# Mutating a nanobody against a DUF2750 domain-containing protein

The target, a DUF2750 domain-containing protein from Bacteroidota: MIPTFTVPESLHYIVEHHKAFIEKVCAAELVYTLKNEEGYVSSACNLMEDDEGVPYDKMCFWSDKALAESCMVAEWQDCRVDMIPLSTFIESWCIGMSSEGLIAGTEASAEGIGFEIDPLELILELAAQLEHTGKSIQLEKFKDINELVQQIKDILS

The starting binder, a 119-residue nanobody (VHH): QVKLQESGGGLVQPGGSLRLSCASSVPLSSLLAMGWYRQAPGKQRELVAGIFNGGDTNYADSVKGRFTISRDDAKNTVFLQMNSLTTEDTAVYYCNALEIVRRRLSEYWGQGTQVTVSS

Folding the sequences together gives this model.
Amino acid sequence: MIPTFTVPESLHYIVEHHKAFIEKVCAAELVYTLKNEEGYVSSACNLMEDDEGVPYDKMCFWSDKALAESCMVAEWQDCRVDMIPLSTFIESWCIGMSSEGLIAGTEASAEGIGFEIDPLELILELAAQLEHTGKSIQLEKFKDINELVQQIKDILS
Amino acid sequence: QVKLQESGGGLVQPGGSLRLSCASSVPLSSLLAMGWYRQAPGKQRELVAGIFNGGDTNYADSVKGRFTISRDDAKNTVFLQMNSLTTEDTAVYYCNALEIVRRRLSEYWGQGTQVTVSS
Repeated sequence: MIPTFTVPESLHYIVEHHKAFIEKVCAAELVYTLKNEEGYVSSACNLMEDDEGVPYDKMCFWSDKALAESCMVAEWQDCRVDMIPLSTFIESWCIGMSSEGLIAGTEASAEGIGFEIDPLELILELAAQLEHTGKSIQLEKFKDINELVQQIKDILS
Repeated sequence: QVKLQESGGGLVQPGGSLRLSCASSVPLSSLLAMGWYRQAPGKQRELVAGIFNGGDTNYADSVKGRFTISRDDAKNTVFLQMNSLTTEDTAVYYCNALEIVRRRLSEYWGQGTQVTVSS
């Protein structure tokens, strides 16, 4: 378990940090995560439980390499930062996490927990940000981002 | 959407008391947490007090012992009892709520209510 995150004192700022995550990853078109020799790391959600009261598992992501590095403590001290192109993050990572029932965590730090969000909802937020800033992104598996968004909306309906 | 409506602000003398209310358009049990924030002119918005669905509370150091957050689930309302007020407590007070829907955290704010502590 990486640094003990405190939930009670700072919930508002995780919302603000998540907004910054969306803006920064869309501008840079890069997402950071952590891996060790066994693979990409995961942890239990702090805020979200299934219908039986069991926390979902999540994978964590950052907009900033240094922020990700700050979490390489305790059980994650032997991890390395890995970099994911935004198109790959959307098409492969978020879709894969959805199929495995995983949650995406964003912008966790040594100071507190990160935001937690369904990976399909995260794709919708990223797509909306790209549209807002007039950026297009080239996808390999889908014809374009609009096709993917429509399929996600159908699933989430 | 969760709608929040604050009331109870006003003008009060130093040493006085006020009770703020925040009415929620949804049951409080459906929210992860609620809280009060304040913003004085020229300053950043800061946490005053929070209350979680399970009943746990937290307070900024500057208000501990003087302010009390509480909730009334039957009325869908959260309260902030403010005692021993000083001019440093003058600010707009905002109600905040956090909700999880479809595995996404959402944040809502009220419009704010002015508290002015002045002789």

In the starting model, a target helix presented Leu11 to binder Leu32, Phe52 and Leu98, and His12 to binder Tyr37, Glu107 and Trp109. The nanobody's CDR3 loop also covered a neighbouring hydrophobic patch, its Ile100 against target Leu47 and Met48 and its Leu105 against target Ile14 and Phe115. Binder Arg102, Arg103 and Arg104 formed salt bridges with target Glu121, Asp118 and Glu125, respectively.

All structures and outcomes here were computed from models of the interface, and none was measured. Numbering is sequential along each chain and follows no antibody scheme. Every mutation was in the binder, and each round was made on, and compared with, the best design so far, the baseline.

## Round 1: p.Gly54Asp

As a variant of the baseline, p.Gly54Asp was predicted to be a weaker binder. This CDR2 position had no persistent contact with the target as either residue, so the contacts do not explain the loss. The loop may have needed glycine's backbone freedom.

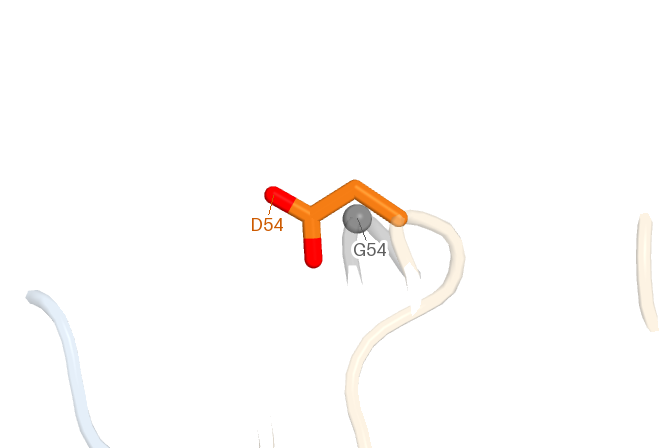
Close-up of p.Gly54Asp, with the old side chain gray and the new one orange; target residues, blue in these views, are too distant to appear here. Throughout, dashed lines are the polar contacts of just the one model drawn; the text follows the consensus of the predictions, so the two can differ.

## Round 2: p.Arg102Lys

The model flagged p.Arg102Lys as probably far looser than the baseline. In CDR3, arginine had formed a salt bridge with target Glu121, whereas lysine found no lasting partner, and binder Phe52 also lost target Leu11. Positive charge alone was apparently insufficient, perhaps because lysine lacks the reach and broad hydrogen-bonding edge of a guanidinium group.

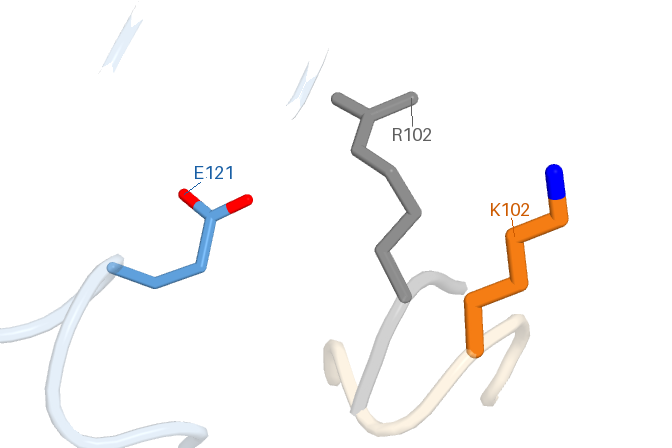
The p.Arg102Lys site with target Glu121.

## Round 3: p.Phe52Trp

With p.Phe52Trp, predicted binding was essentially untouched. The larger ring kept this CDR2 position against target Leu11 and extended to target Val7. There seemed to be room for more bulk, but little reward for it, and the baseline kept phenylalanine.

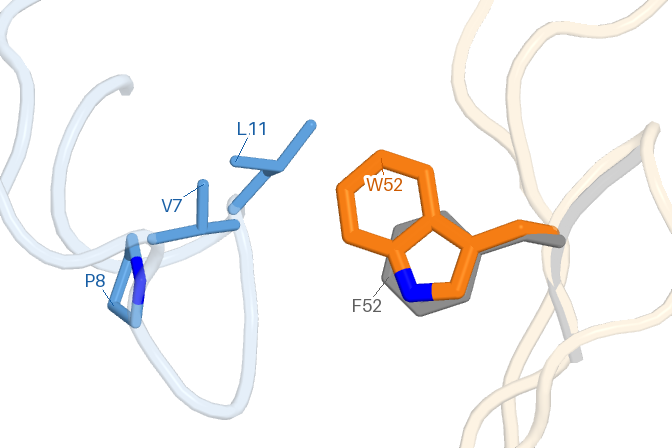
The p.Phe52Trp site with target Val7, Pro8 and Leu11.

## Round 4: p.Arg102Gly + p.Glu107Gly

For p.Arg102Gly + p.Glu107Gly, the prediction was a large setback. The variant could not be placed reliably on the target. The mutations removed both the arginine that bridged to target Glu121 and a glutamate that hydrogen-bonded to target His12 and lay against Val15, albeit near the like-charged Glu16. Two glycines could also have loosened CDR3, and neither mutation can be blamed separately.

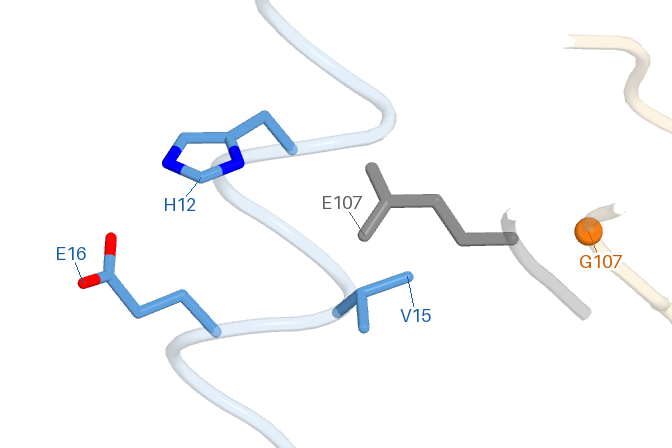
The p.Glu107Gly site with target His12, Val15 and Glu16.

## Round 5: p.Ala33Gly + p.Phe52Met

The p.Ala33Gly + p.Phe52Met variant was modelled as about as effective a binder as the baseline. Gly33 in CDR1 grazed target His12, where alanine had made no regular contact, while flexible Met52 lay along target Glu9, Ser10 and Leu11. Binder Tyr37 gained a hydrogen bond to target Glu16, but binder Glu107 lost target His12 and binder Ile100 lost target Leu47. Gains and losses seem to have cancelled, and the baseline stayed.

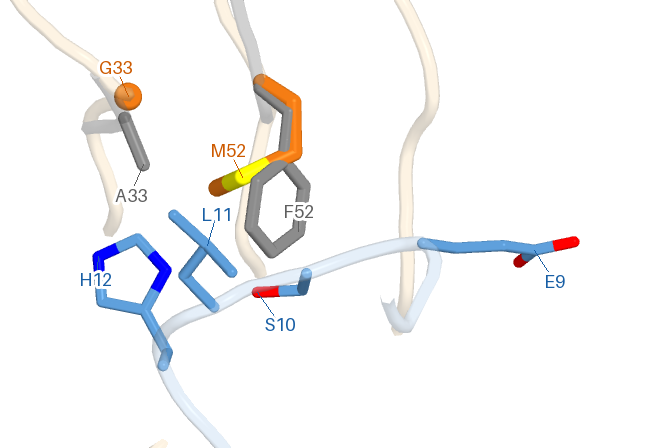
The p.Ala33Gly + p.Phe52Met sites with target Glu9, Ser10, Leu11 and His12, the old binder laid onto the new pose.

## Round 6: p.Leu98Asp

The p.Leu98Asp variant came out as probably much looser than the baseline. Leu98 in CDR3 had rested against target Leu11, and with aspartate no trustworthy binding mode emerged. The likely cause was the cost of burying a carboxylate against a hydrophobic side chain.

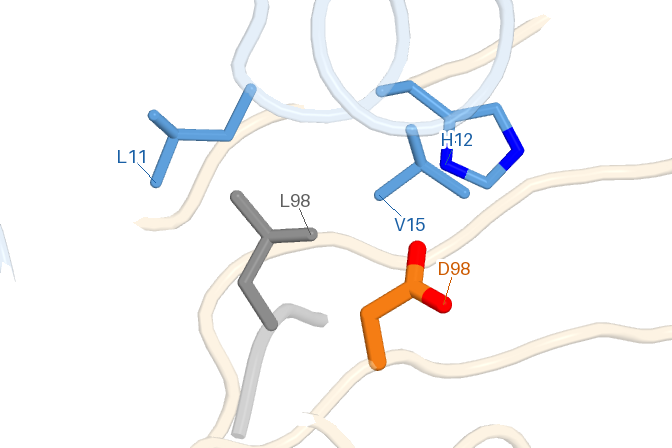
The p.Leu98Asp site with target Leu11, His12 and Val15.

## Round 7: p.Leu32Glu + p.Leu105Phe

With p.Leu32Glu + p.Leu105Phe, binding was expected to improve, and this became the baseline. Glu32 in CDR1 still lay against target Leu11, presumably through its methylene groups. Phe105 in CDR3 kept target Phe115 and exchanged Ile14 for Val15, a plausible setting for an aromatic ring.

The pose shifted too. Binder Leu47 and Leu98 gained target His12, and binder Phe52 reached target Val7. Binder Ile100 lost target Met48, binder Arg102 gave up its bridge to target Glu121, and binder Arg103 lost a backbone hydrogen bond to target Asp118. This round alone could not divide the credit between the mutations.

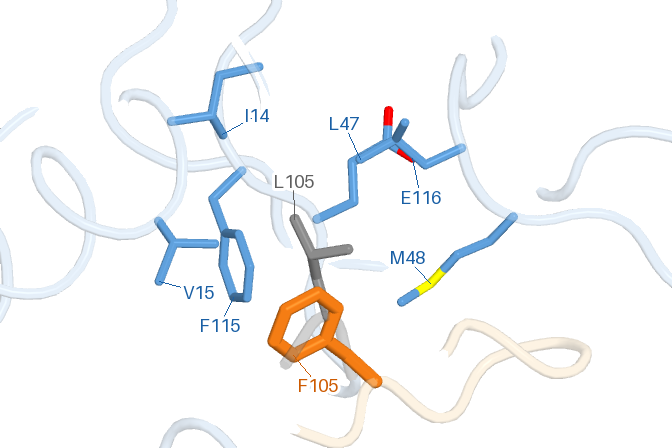
The p.Leu105Phe site with target Ile14, Val15, Leu47, Met48 and Phe115.

## Round 8: p.Ile51Ala + p.Arg103His

In the models, p.Ile51Ala + p.Arg103His was a severe setback. No dependable complex was obtained. Arg103 had lain against target Tyr56 and Ile103, hydrogen-bonded to the backbone of target Gly101 and Leu102, and paired with target Asp118. Histidine, shorter and mostly neutral, would struggle to do all that. Binder Ile51 had no regular target contact, but trimming it may have disturbed support for CDR2.

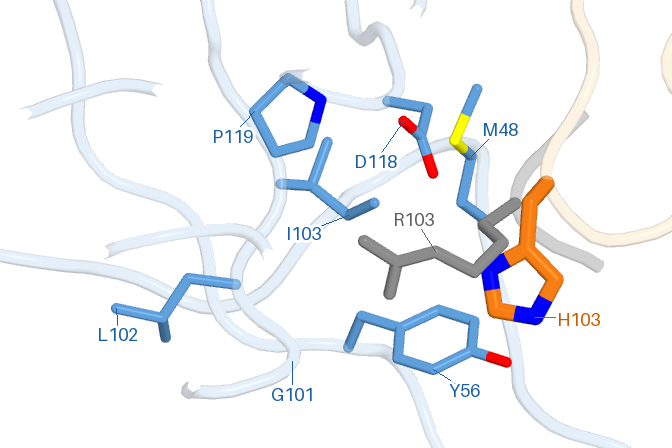
The p.Arg103His site with target Tyr56, Gly101, Leu102, Ile103 and Asp118.

## Round 9: p.Gly35Thr + p.Thr57Val

Relative to the baseline, p.Gly35Thr + p.Thr57Val was predicted to bind far more weakly. Gly35 in CDR1 had brushed target His12, which threonine did not, while CDR2 position 57 only skimmed target Pro8 either way. Binder Glu32 lost target Leu11 and binder Leu98 lost target His12, although binder Tyr37 gained a hydrogen bond to that histidine and binder Phe105 reached target Leu47. A branched side chain at 35 may have unseated the target helix, but it was not tested alone.

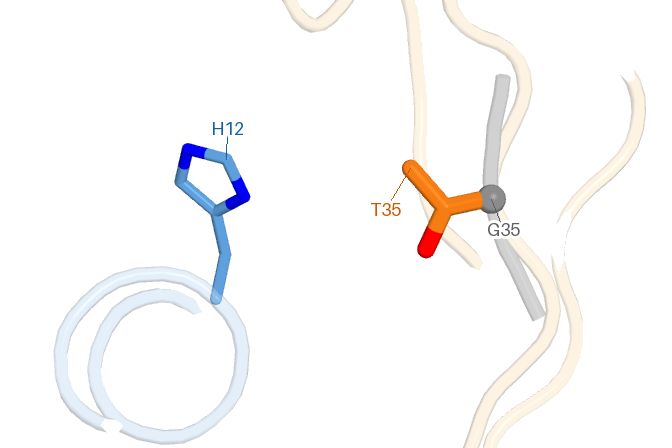
The p.Gly35Thr site with target His12.

## Round 10: p.Arg102Gly + p.Arg103Ser

The calculation flagged p.Arg102Gly + p.Arg103Ser as probably far looser than the baseline. The variant's position on the target was left uncertain. Since the pose shift, binder Arg102 had lain against target Tyr56 and formed a salt bridge with target Asp51. Glycine and serine could not plausibly replace that pairing or the one between binder Arg103 and target Asp118, though their separate costs are unknown.

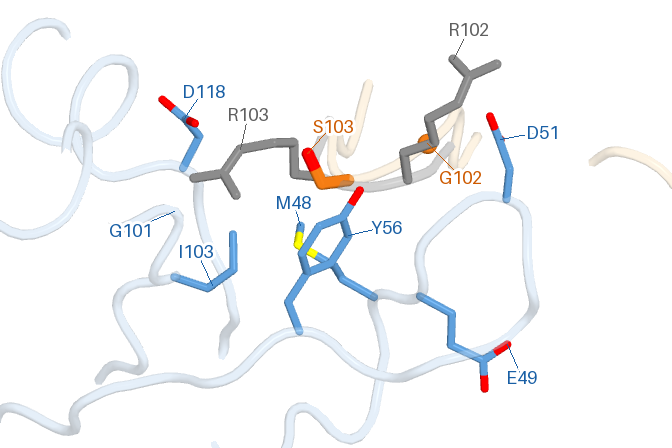
The p.Arg102Gly + p.Arg103Ser sites with target Asp51, Tyr56, Ile103 and Asp118, the variant laid onto the earlier design's pose.

## Round 11: p.Gly35Pro + p.Arg103Pro

Under p.Gly35Pro + p.Arg103Pro, predicted binding was badly compromised. Again there was no credible pose. Proline restricts the backbone and lacks an amide hydrogen, so either mutation could have distorted the binder. One replaced the glycine beside target His12, and the other removed the charge facing target Asp118.

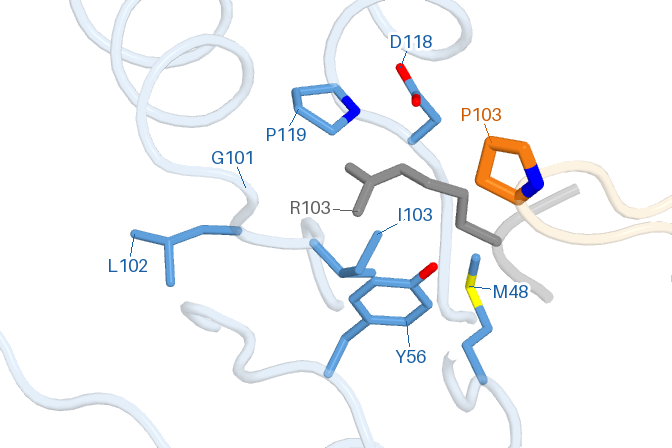
The p.Arg103Pro site with target Tyr56, Gly101, Leu102, Ile103 and Asp118.

## Round 12: p.Glu32Gly

The computed verdict on p.Glu32Gly was a large setback. Glycine made only glancing contact with target Leu11, and binder Phe52 lost target Val7, although binder Ile100 regained target Met48. Since leucine and glutamate had both covered target Leu11, position 32 probably needed a side chain of some length. This did not establish that the charge helped.

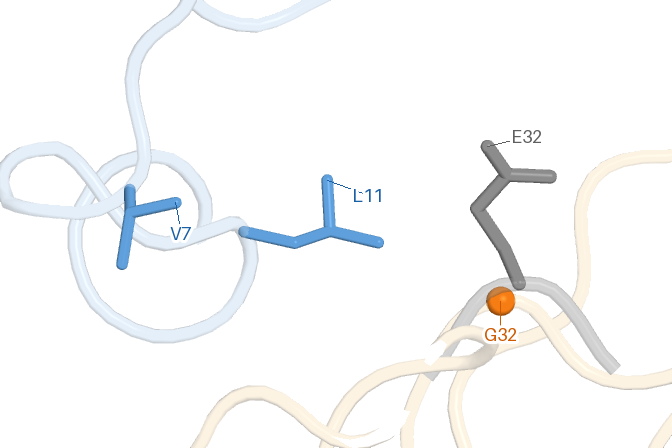
The p.Glu32Gly site with target Val7 and Leu11.

## Round 13: p.Gly50Asp

The p.Gly50Asp variant was predicted to be a stronger binder, and it became the baseline. Glycine at this CDR2 position had hardly reached target His12. Aspartate sat against the histidine and hydrogen-bonded to both it and target Ser10, while binder Phe52 lost target Val7. Unlike the aspartate tried at 98, this one had polar partners, which probably repaid the cost of shedding water.

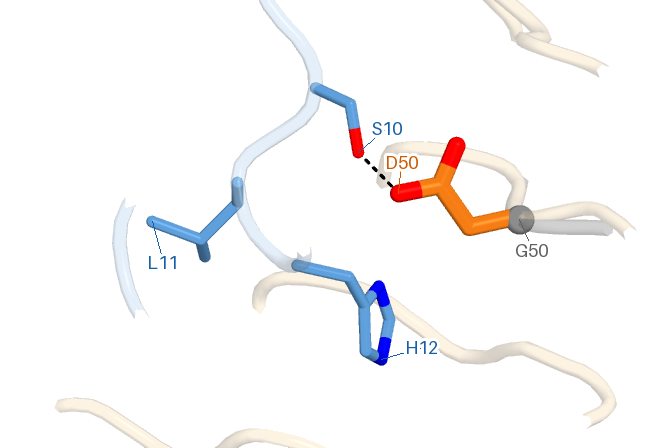
The p.Gly50Asp site with target Ser10, Leu11 and His12.

## Round 14: p.Asp50Trp

The model marked p.Asp50Trp as probably much looser than the baseline. It produced no convincing complex. Tryptophan removed the carboxylate that engaged target Ser10 and His12, and since glycine had been tolerated here, crowding by the indole ring was probably also involved.

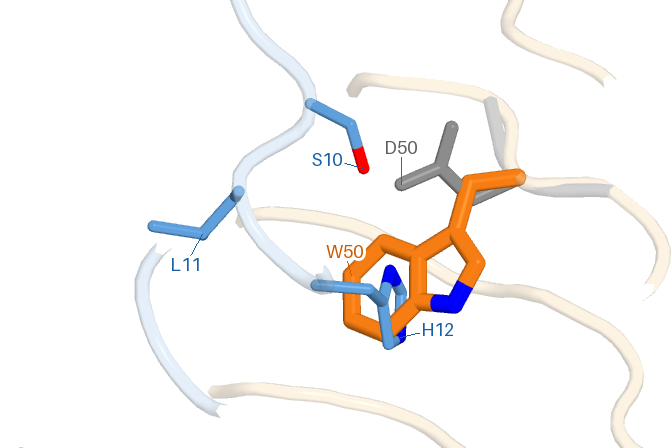
The p.Asp50Trp site with target Ser10, Leu11 and His12, the variant laid onto the earlier design's pose.

## Round 15: p.Phe52Asp

With p.Phe52Asp, modelled binding improved, and the mutation was carried into the baseline. Phenylalanine had lain against target Ser10 and Leu11, yet aspartate made no persistent contact. Binder Asn58 gained target Tyr13, while binder Ala33 lost target Leu11. These contacts do not readily explain the gain, although losing the ring may have let CDR2 settle differently. Together with rounds 3 and 5, this suggested that hydrophobic contact from position 52 was dispensable.

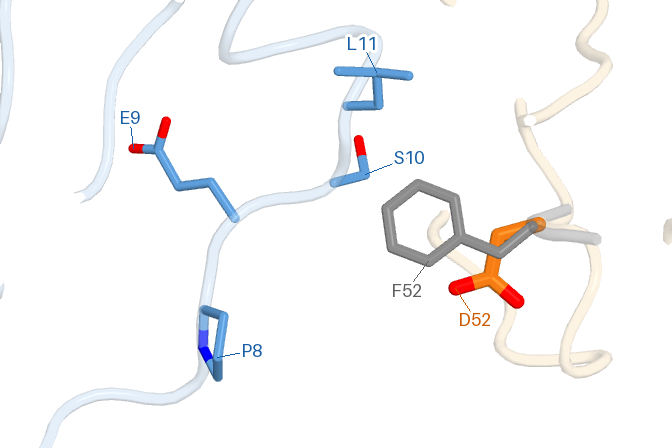
The p.Phe52Asp site with target Pro8, Glu9, Ser10 and Leu11.

## Round 16: p.Met34His

By prediction, p.Met34His was a neutral change. Both residues at this CDR1 position made only marginal contact with target His12. This side chain usually points into the nanobody's core, which may be why the interface registered so little. The baseline kept methionine.

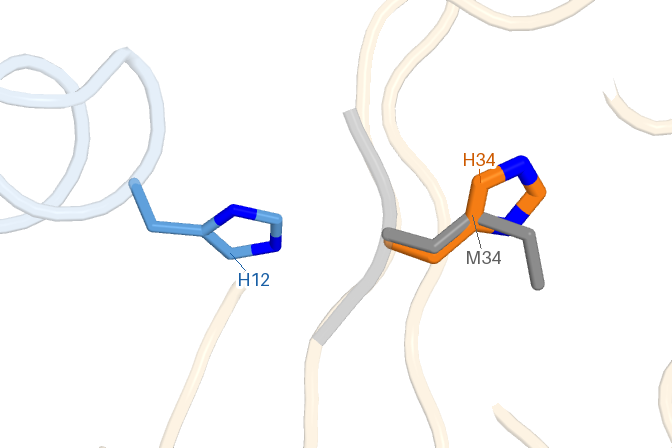
The p.Met34His site with target His12.

## Round 17: p.Phe105Leu

As a variant of the baseline, the reversion p.Phe105Leu was expected to bind more weakly. Leucine still met target Val15 and Phe115, but binder Arg102 lost its bridge to target Asp51 and binder Asn58 lost target Tyr13. Binder Arg45 also came near the like-charged target Lys19. Binder Leu98 gained target Val15 and binder Arg103 recovered its backbone bond to target Asp118, apparently without compensating. This isolated a benefit of Phe105 in this background, perhaps from the larger ring positioning CDR3.

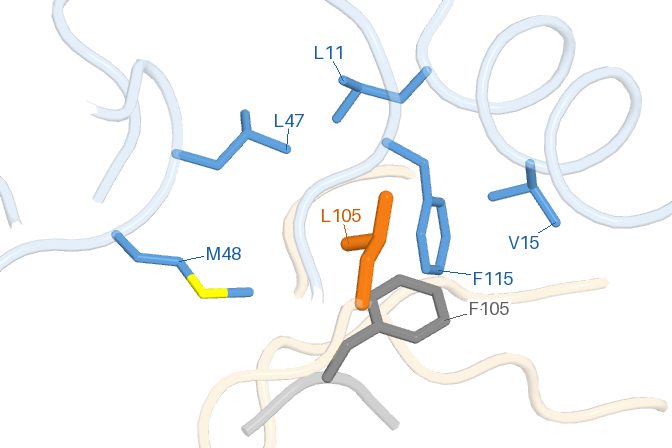
The p.Phe105Leu site with target Leu11, Val15, Leu47, Met48 and Phe115.

## Round 18: p.Asp50Gly + p.Phe105Leu

The double reversion p.Asp50Gly + p.Phe105Leu was flagged as probably far looser than the baseline. Leu105 again kept target Val15 and Phe115, and the bridge from binder Arg102 to target Asp51 again disappeared. Binder Arg103 engaged target Asp118 more closely but lost its bond to the target Gly101 backbone. Gly50 also surrendered the hydrogen bonds to target Ser10 and His12, which probably explains why the drop exceeded that for p.Phe105Leu alone.

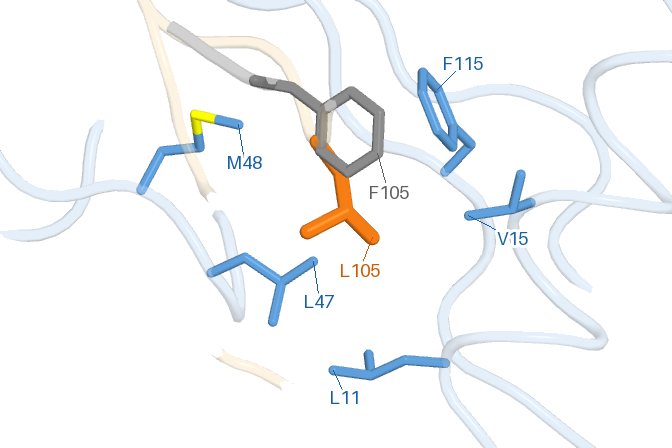
The p.Phe105Leu site in the double mutant, with target Leu11, Val15, Leu47, Met48 and Phe115.

## The best design

The best design was the baseline from round 15, carrying p.Leu32Glu + p.Gly50Asp + p.Phe52Asp + p.Leu105Phe. It was predicted to bind far better than the starting nanobody, with a confidently modelled interface.

Its sequence: QVKLQESGGGLVQPGGSLRLSCASSVPLSSLEAMGWYRQAPGKQRELVADIDNGGDTNYADSVKGRFTISRDDAKNTVFLQMNSLTTEDTAVYYCNALEIVRRRFSEYWGQGTQVTVSS

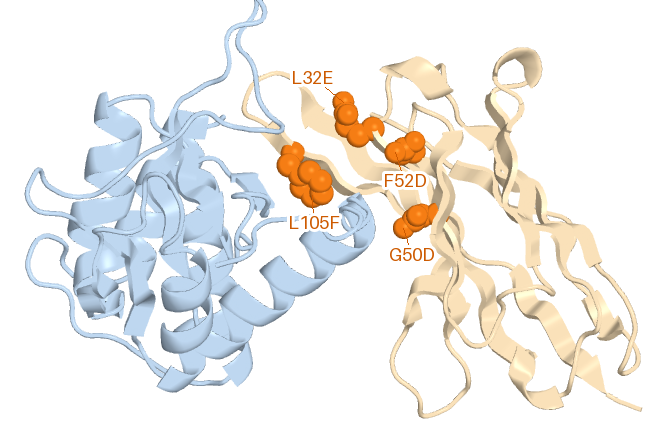
The whole final complex, with the target pale blue, the binder pale orange and the side chains that differ from the start as orange spheres.

## What this target wants from a binder

Along the target helix, the predictions favored nonpolar cover for Leu11, supplied by binder Leu98 and a substantial side chain at 32. Target His12 and nearby Ser10 were best served by a short hydrogen-bond acceptor, binder Asp50. Binder Tyr37, Leu47 and Asn96 completed the surroundings of the histidine, and binder Glu107 paired with target Lys19, though these were not tested individually.

In CDR3, the models preferred phenylalanine to leucine at 105, against target Val15 and Phe115, with binder Ile100 covering target Leu47 and Met48. They also favored keeping the arginines that faced acidic target residues. Binder Arg102 finished opposite target Asp51, and lysine had been a poor substitute in the starting pose. Binder Arg103 combined a bridge to target Asp118 with packing and backbone hydrogen bonds, and every variant lacking it fared badly, though each carried a second mutation. Binder Arg104, which ended opposite target Glu121, was never varied.

The predictions argued against a carboxylate at binder position 98, bulk at 50, glycine at 32 and aspartate at 54, and more tentatively against replacing Gly35. Extra hydrophobic surface at 52 earned nothing. Acidic side chains were favored only in particular places, most clearly where the target offered hydrogen-bond donors to meet them.